The binder covers a patch of helices and neighbouring loops on its target, protein SCO1/2 from Hyphomicrobiales. This surface mixes nonpolar side chains with polar and charged ones.

Target sequence: MTDAPTPAIGKPFELKSHRGEIVDNAFLRGKPYLAFFGFTHCPDICPTTLFELTDLMKELGPTADGFNVIFITVDPERDDPELLKAYMTSFHQRIMALRGTKEQTQTAVKAFAAYARKVPTEGGNYTMDHTAGVYLMDADGGFRGTLDMHEPREVRLRKIQNLLDDAK

Starting minibinder, 75 residues long: SEERSRELRFLLKVLATTIGRLEKRYMEVLEEYKKAGDTARGREAKAHMRRLMRVIIDVKERYAEVMRELERELQ

Co-folded model of the target and the binder:
């Protein structure tokens, strides 16, 4: 599509959580959710985003039970299930790290109109260039906007609260 | 148990690796700050360092908790 309408966000995907759950659109329906893409070899944006989300969820207390949070790895080759399970222990217990095959990962990236690619580094290694930011999804899987972790904390909390209020 | 001890040791490895990556990144941003000084870029670097340090402290605290749990498991 060369002069396309706004890309659809929230297309079907299916991944497995670090706890072994199958997470797809049916699993997520019924609650709003936050989604973002990353990988464990990320030195900065991924752990800082997970920390900020953890901090927001702690401040919200029981209110945070009203939404799901998913972290989708774009690097399933290196982010094996055991590594993800260990990595996620540093963050809020309700954040789900999602992983799939290379094909399932590509489907998930497309489902959010996101971007991910490998960037070679020295020594034959690589990093991942990917869409930053946190997607805000309503209880029906509809896209409602994004969180930018550089926004003021009060703005981020208000966006989450609006998402929760709209789900009533 | 032996399985629990193995899990805790693996977790410590992952936490230590995460800390190392964050500290390396912190040092890189510190060099950016030194070059930029009292400019808009320098202020951004300083804010970035603060965010990194908050995460580093939290992960180090988690590391210490896991270490204490492993010590209890080995007694």
């Amino acid at each position: 599509m060369t002069d396309a309408p706004t890309p659809a966000i929230g297309k079907p995907f299916e991944l497995k959580s670090h706890r072994g759950e199958i997470v797809d659109n049916a699993f997520l329906r019924g609650k709003p959710y936050l989604a973002f893409f990353g990988f464990t070899h990320c030195p900065d944006i991924c752990p800082t985003t997970l920390f900020e989300l953890t901090d927001l969820m702690k401040e919200l207390g029981p209110t945070a039970d009203g939404f799901n949070v998913i972290f989708i790895t774009v690097d399933p080759e290196r982010d094996d299930p055991e590594l993800l399970k260990a990595y996620m222990t540093s963050f809020h217990q309700r954040i789900m790290a999602l992983r799939g095959t290379k094909e399932q990962t590509q489907t998930a990236v497309k489902a959010f109109a996101a971007y991910a690619r490998k960037v070679p580094t020295e020594g034959g290694n690589y990093t991942m260039d990917h869409t930053a930011g946190v997607y805000l999804m309503d209880a029906d899987g509809g896209f409602r906007g994004t969180l930018d972790m550089h926004e003021p904390r009060e703005v981020r909390l208000r966006k989450i609260q609006n998402l929760l209020d709209d789900a009533k | 148990s032996e399985e629990r001890s193995r899990e805790l040791r693996f977790l410590l490895k992952v936490l230590a690796t995460t800390i190392g990556r964050l500290e390396k990144r912190y040092m890189e941003v510190l060099e950016e700050y030194k070059k930029a000084g009292d400019t808009a870029r320098g202020r951004e670097a300083k804010a970035h360092m603060r965010r990194l340090m908050r995460v580093i402290i939290d992960v180090k605290e988690r590391y210490a908790e896991v270490m204490r749990e492993l010590e209890r498991e080995l007694q």

All structures and effects on binding described here are computed, not measured in a laboratory. Each candidate makes one mutation in the working design, the best binder so far, and is compared with it.

Which direction does affinity for the target move with R21T?

Prediction: Nowhere; it stays about level. On the binder's first helix, R21 hydrogen-bonds to target H41 and rests against H41 and P43. The threonine candidate cannot be placed reliably, but the outcome suggests that the arginine is dispensable. The working design is unchanged.

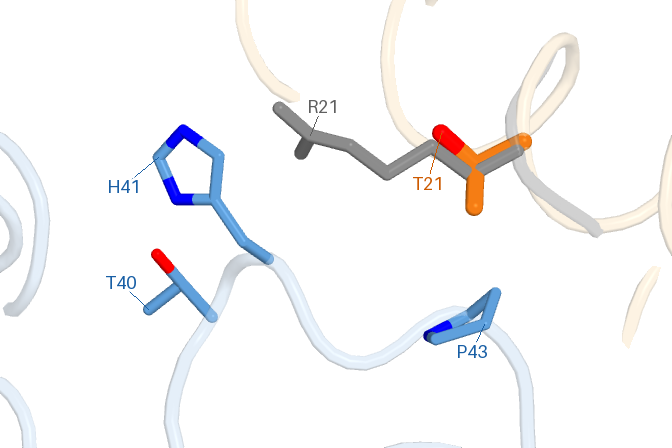
R21T is laid onto the earlier pose, with the old side chain gray, the new one orange and target T40, H41 and P43 blue. Only one of the repeated predictions is pictured each time, with dashes for its possible hydrogen bonds; the text counts only contacts that most of the models share.

Does R62M affect how the binder binds the target?

Prediction: It seems to: binding weakens. R62, on the binder's second helix, only grazes target T89 and S90, and the candidate's placement is uncertain. Such faint contacts do not explain the loss. R62 stays.

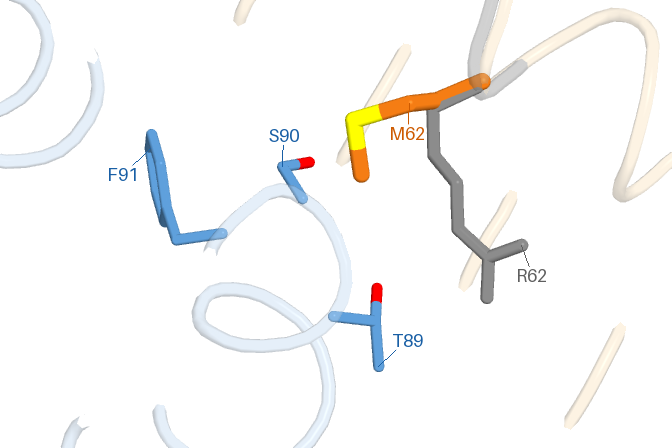
R62M is overlaid on the earlier pose beside target T89, S90 and F91.

After R54E, does the binder attach better than before?

Prediction: No, about as before. R54, on the second helix, lies against target F51 and forms a salt bridge with target E52, whereas glutamate makes no lasting contact. That bridge apparently adds little, and the mutation is not kept.

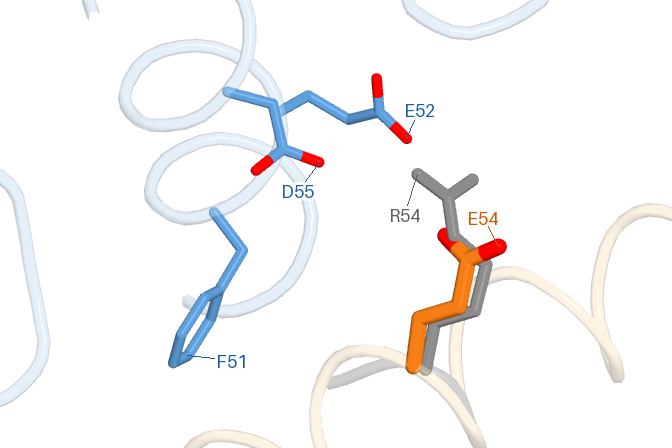
R54E is shown with target F51, E52 and D55.

Which way does affinity move with L22F?

Prediction: Downward. L22, on the first helix, sits against target P47, a pairing of nonpolar groups. Phenylalanine leaves the binder without a dependable placement, perhaps because its ring is too bulky here. L22 stays.

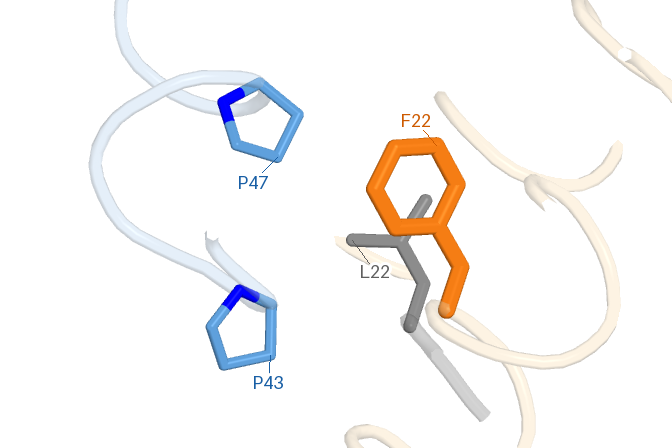
L22F is shown with target P43 and P47.

Does H48L have an effect on binding?

Prediction: It seems to: binding weakens. H48, on the second helix, touches target D44 and hydrogen-bonds to it. The candidate's geometry is uncertain, but a leucine side chain cannot form that bond, a plausible reason for the loss. H48 stays.

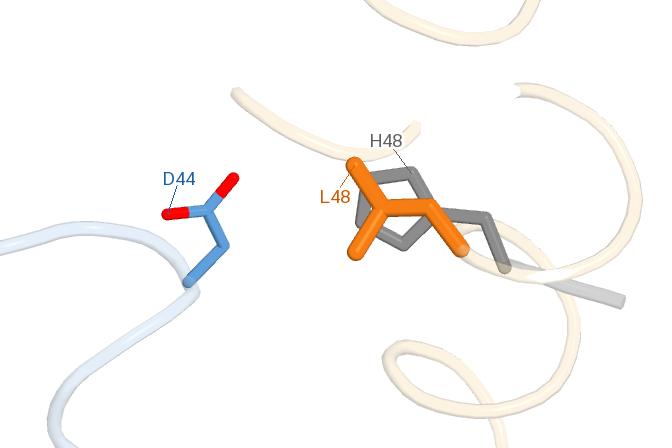
H48L is shown with target D44.

Does the binder attach better after R21E?

Prediction: No, it attaches less well. The arginine that meets target H41 and P43 is gone, and no clear binding arrangement emerges. Since threonine is tolerated here, the likelier problem is the added negative charge near the loop carrying target D44. The mutation is dropped.

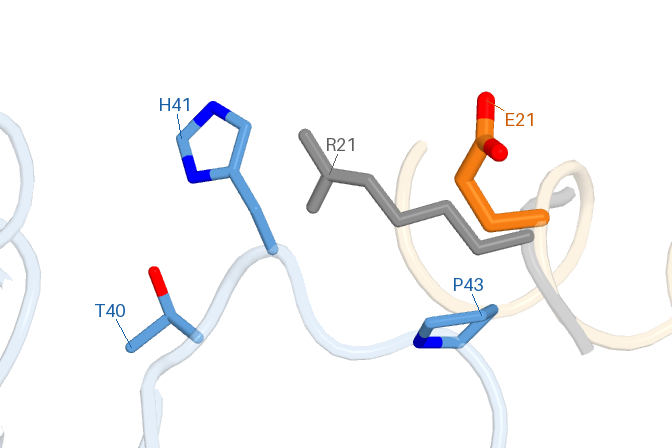
R21E is overlaid on the earlier pose beside target T40, H41 and P43.

In which direction does V59L move affinity?

Prediction: Upward, by a lot. At this second-helix position, valine and leucine both merely brush target S90. Elsewhere, binder R21 gains a hydrogen bond to the backbone of target T40. The larger side chain may adjust how the helices sit, though the contacts hardly explain so large a gain. V59L enters the working design.

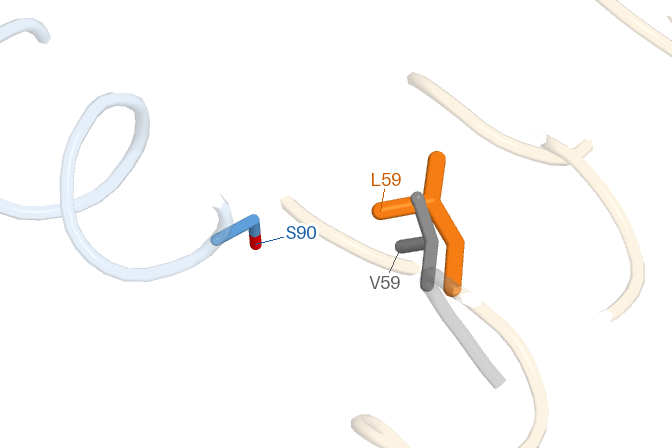
V59L is shown with target S90.

Does F10V change how the binder binds?

Prediction: It seems to: binding weakens. F10, on the first helix, spans target E82, L83 and A86, while valine reaches only E82. Binder V14 also loses touch with target L83, and binder R21 loses its bond to target T40. The broad ring probably helps seat this helix, and F10 stays.

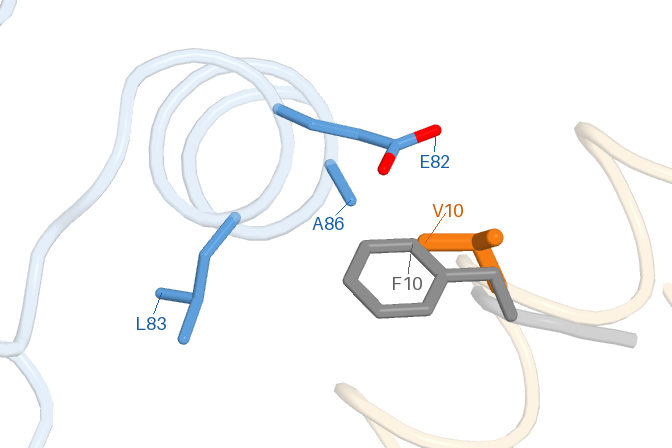
F10V is shown with target E82, L83 and A86.

With V55R, does the binder attach better than before?

Prediction: No, it attaches far less well. V55, on the second helix, nestles against target T48 and F51. The arginine candidate has no reliable placement, possibly because a long, charged side chain is costly to bury where a small, nonpolar one fits. V55 stays.

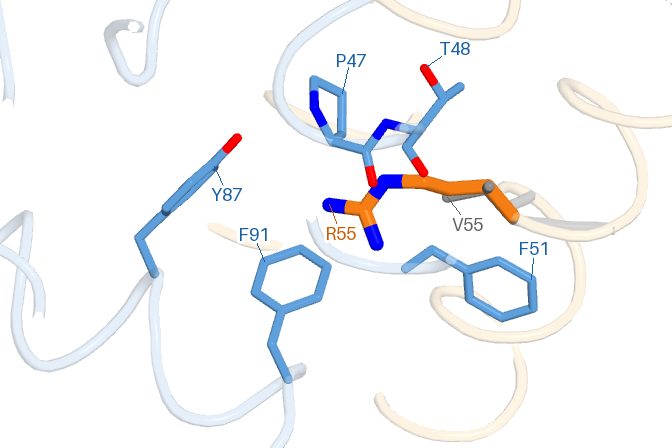
V55R is overlaid on the earlier pose beside target P47, T48, F51, Y87 and F91.

Where does affinity go with L15I?

Prediction: Upward. This first-helix residue only skims target S90, before and after, so the contacts leave the gain unexplained. Isoleucine branches closer to the backbone than leucine and may subtly alter the binder's own packing. L15I is carried forward alongside V59L.

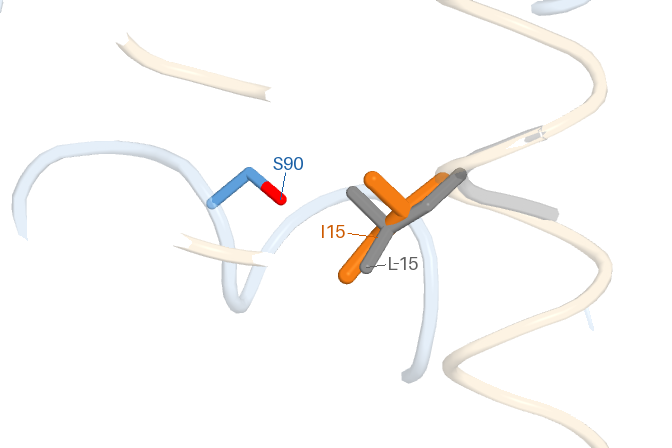
L15I is shown with target S90.

Does R25L affect binding to the target?

Prediction: It seems to: binding weakens sharply. R25, on the first helix, lies against target D44 and forms a salt bridge with it. Leucine offers that carboxylate no partner, and the binder's position becomes uncertain. This charge pair appears important, and R25 stays.

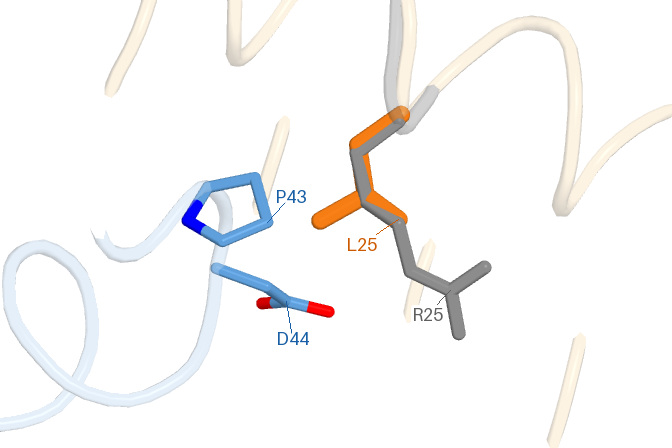
R25L is overlaid on the earlier pose beside target P43 and D44.

Does T18Y make the binder attach better?

Prediction: No, it attaches much less well. T18, on the first helix, scarcely reaches target P47 and Y87. Tyrosine presses against target T40 and Y87 and hydrogen-bonds to both the backbone and side chain of T40. However, binder V14 loses contact with target Y87, binder R21 with target P43, and binder R51 its bond to target H150. The large ring may gain its own contacts by prying others apart. T18 stays.

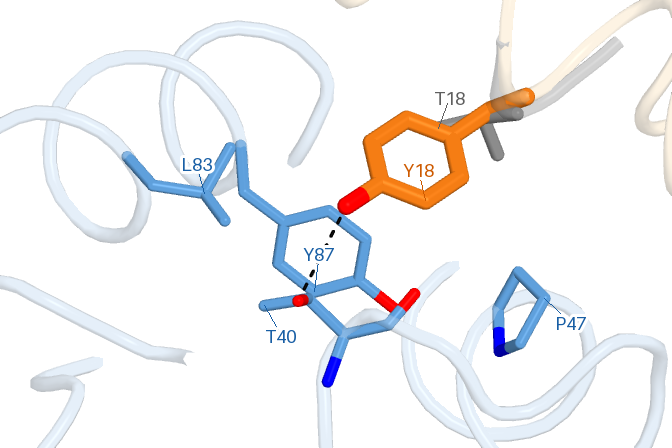
T18Y is shown with target T40, P47, L83 and Y87.

Which way does L11I shift affinity?

Prediction: Upward. On the first helix, leucine meets target A86, whereas isoleucine meets both A86 and T89. Binder R62 now hydrogen-bonds to the backbone of target T89 and leans on S90, and binder R51 settles against target H150. The new shape seems to improve the fit of both helices. L11I joins the working design.

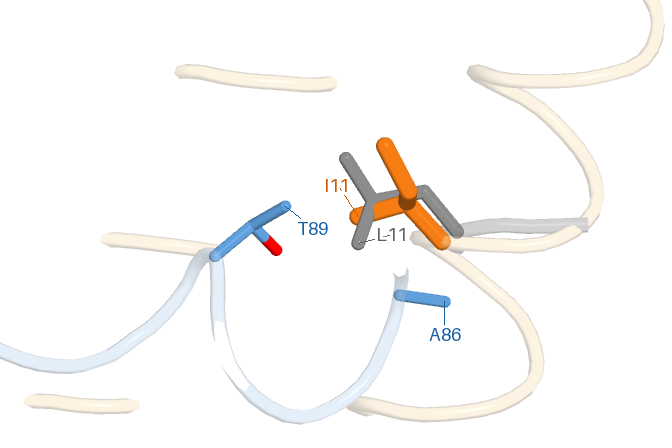
L11I is shown with target A86 and T89.

Does R21G make a difference to binding?

Prediction: It doesn't appear to. Arginine here bonds to the backbone of target T40 and lies against H41 and P43, while glycine keeps only a faint touch on P43. As with threonine, the outcome suggests that these contacts contribute little. The working design retains R21.

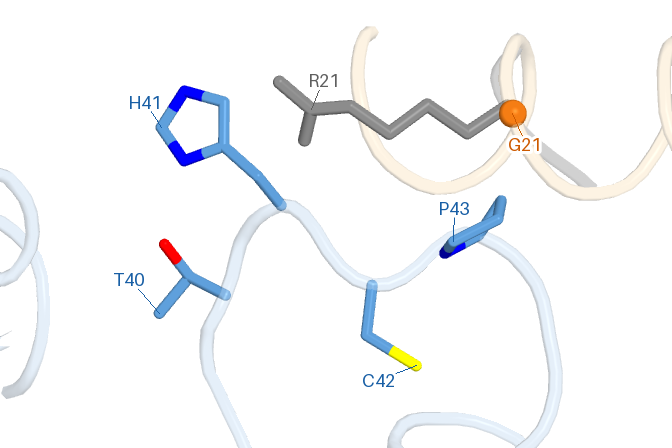
R21G is shown with target T40, H41, C42 and P43.

After R51Q, does the binder hold the target better?

Prediction: No, about as before. On the second helix, R51 touches and hydrogen-bonds to target H150. Glutamine instead rests on target T48 and bonds to target E52, so one set of contacts may compensate for the other. The mutation is not kept.

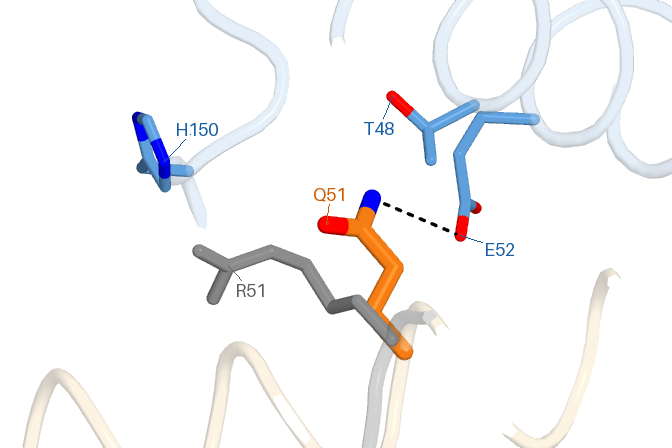
R51Q is shown with target T48, E52 and H150.

Which direction does affinity move with D58A?

Prediction: Nowhere; it stays roughly put. Aspartate and alanine both contact target F51 from the second helix, suggesting that the carboxylate is unnecessary. Binder I11 loses its contact with target T89 at no evident cost. D58 stays.

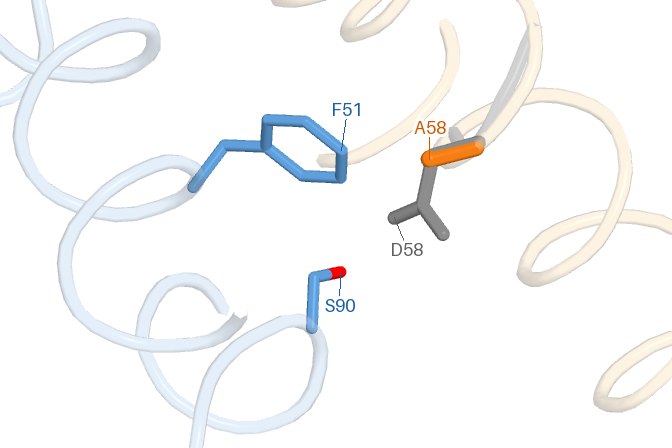
D58A is shown with target F51 and S90.

The best design overall carries L11I/L15I/V59L. It is predicted to bind far better than the starting design, and its interface is modelled with confidence.

Final sequence: SEERSRELRFILKVIATTIGRLEKRYMEVLEEYKKAGDTARGREAKAHMRRLMRVIIDLKERYAEVMRELERELQ

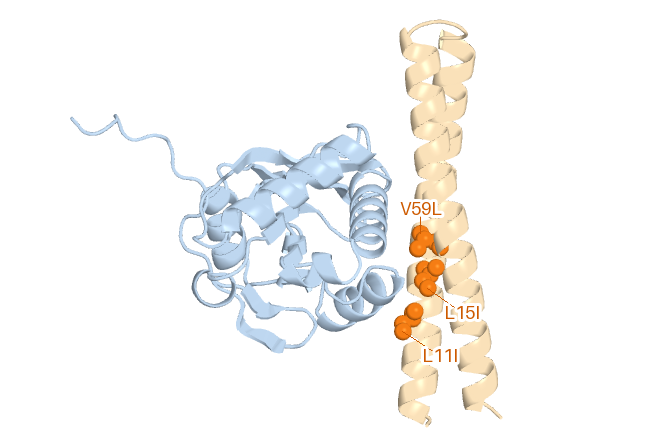
The whole final complex shows the target in pale blue and the binder in pale orange, with the L11I/L15I/V59L side chains as orange spheres.

Against this target, the predictions favor closely fitted nonpolar contacts together with polar partners for target D44. On the binder's first helix, aromatic F10 and branched I11 and V14 cover target E82, L83, A86, Y87 and T89, although V14 is never varied. Binder L22 suits target P47, and compact binder V55 suits target T48 and F51. Target D44 is best served by a positive charge at binder position 25 and a hydrogen-bonding side chain at 48. Near target S90, the predictions prefer isoleucine at binder position 15, leucine at 59 and arginine at 62, even though the first two hardly meet the target.

Binder positions 21, 51, 54 and 58 look more forgiving despite their visible contacts. The predictions argue against a negative charge at 21, aromatic bulk at 18 or 22, a small side chain at 10, a long charged one at 55, and nonpolar replacements at 25, 48 or 62.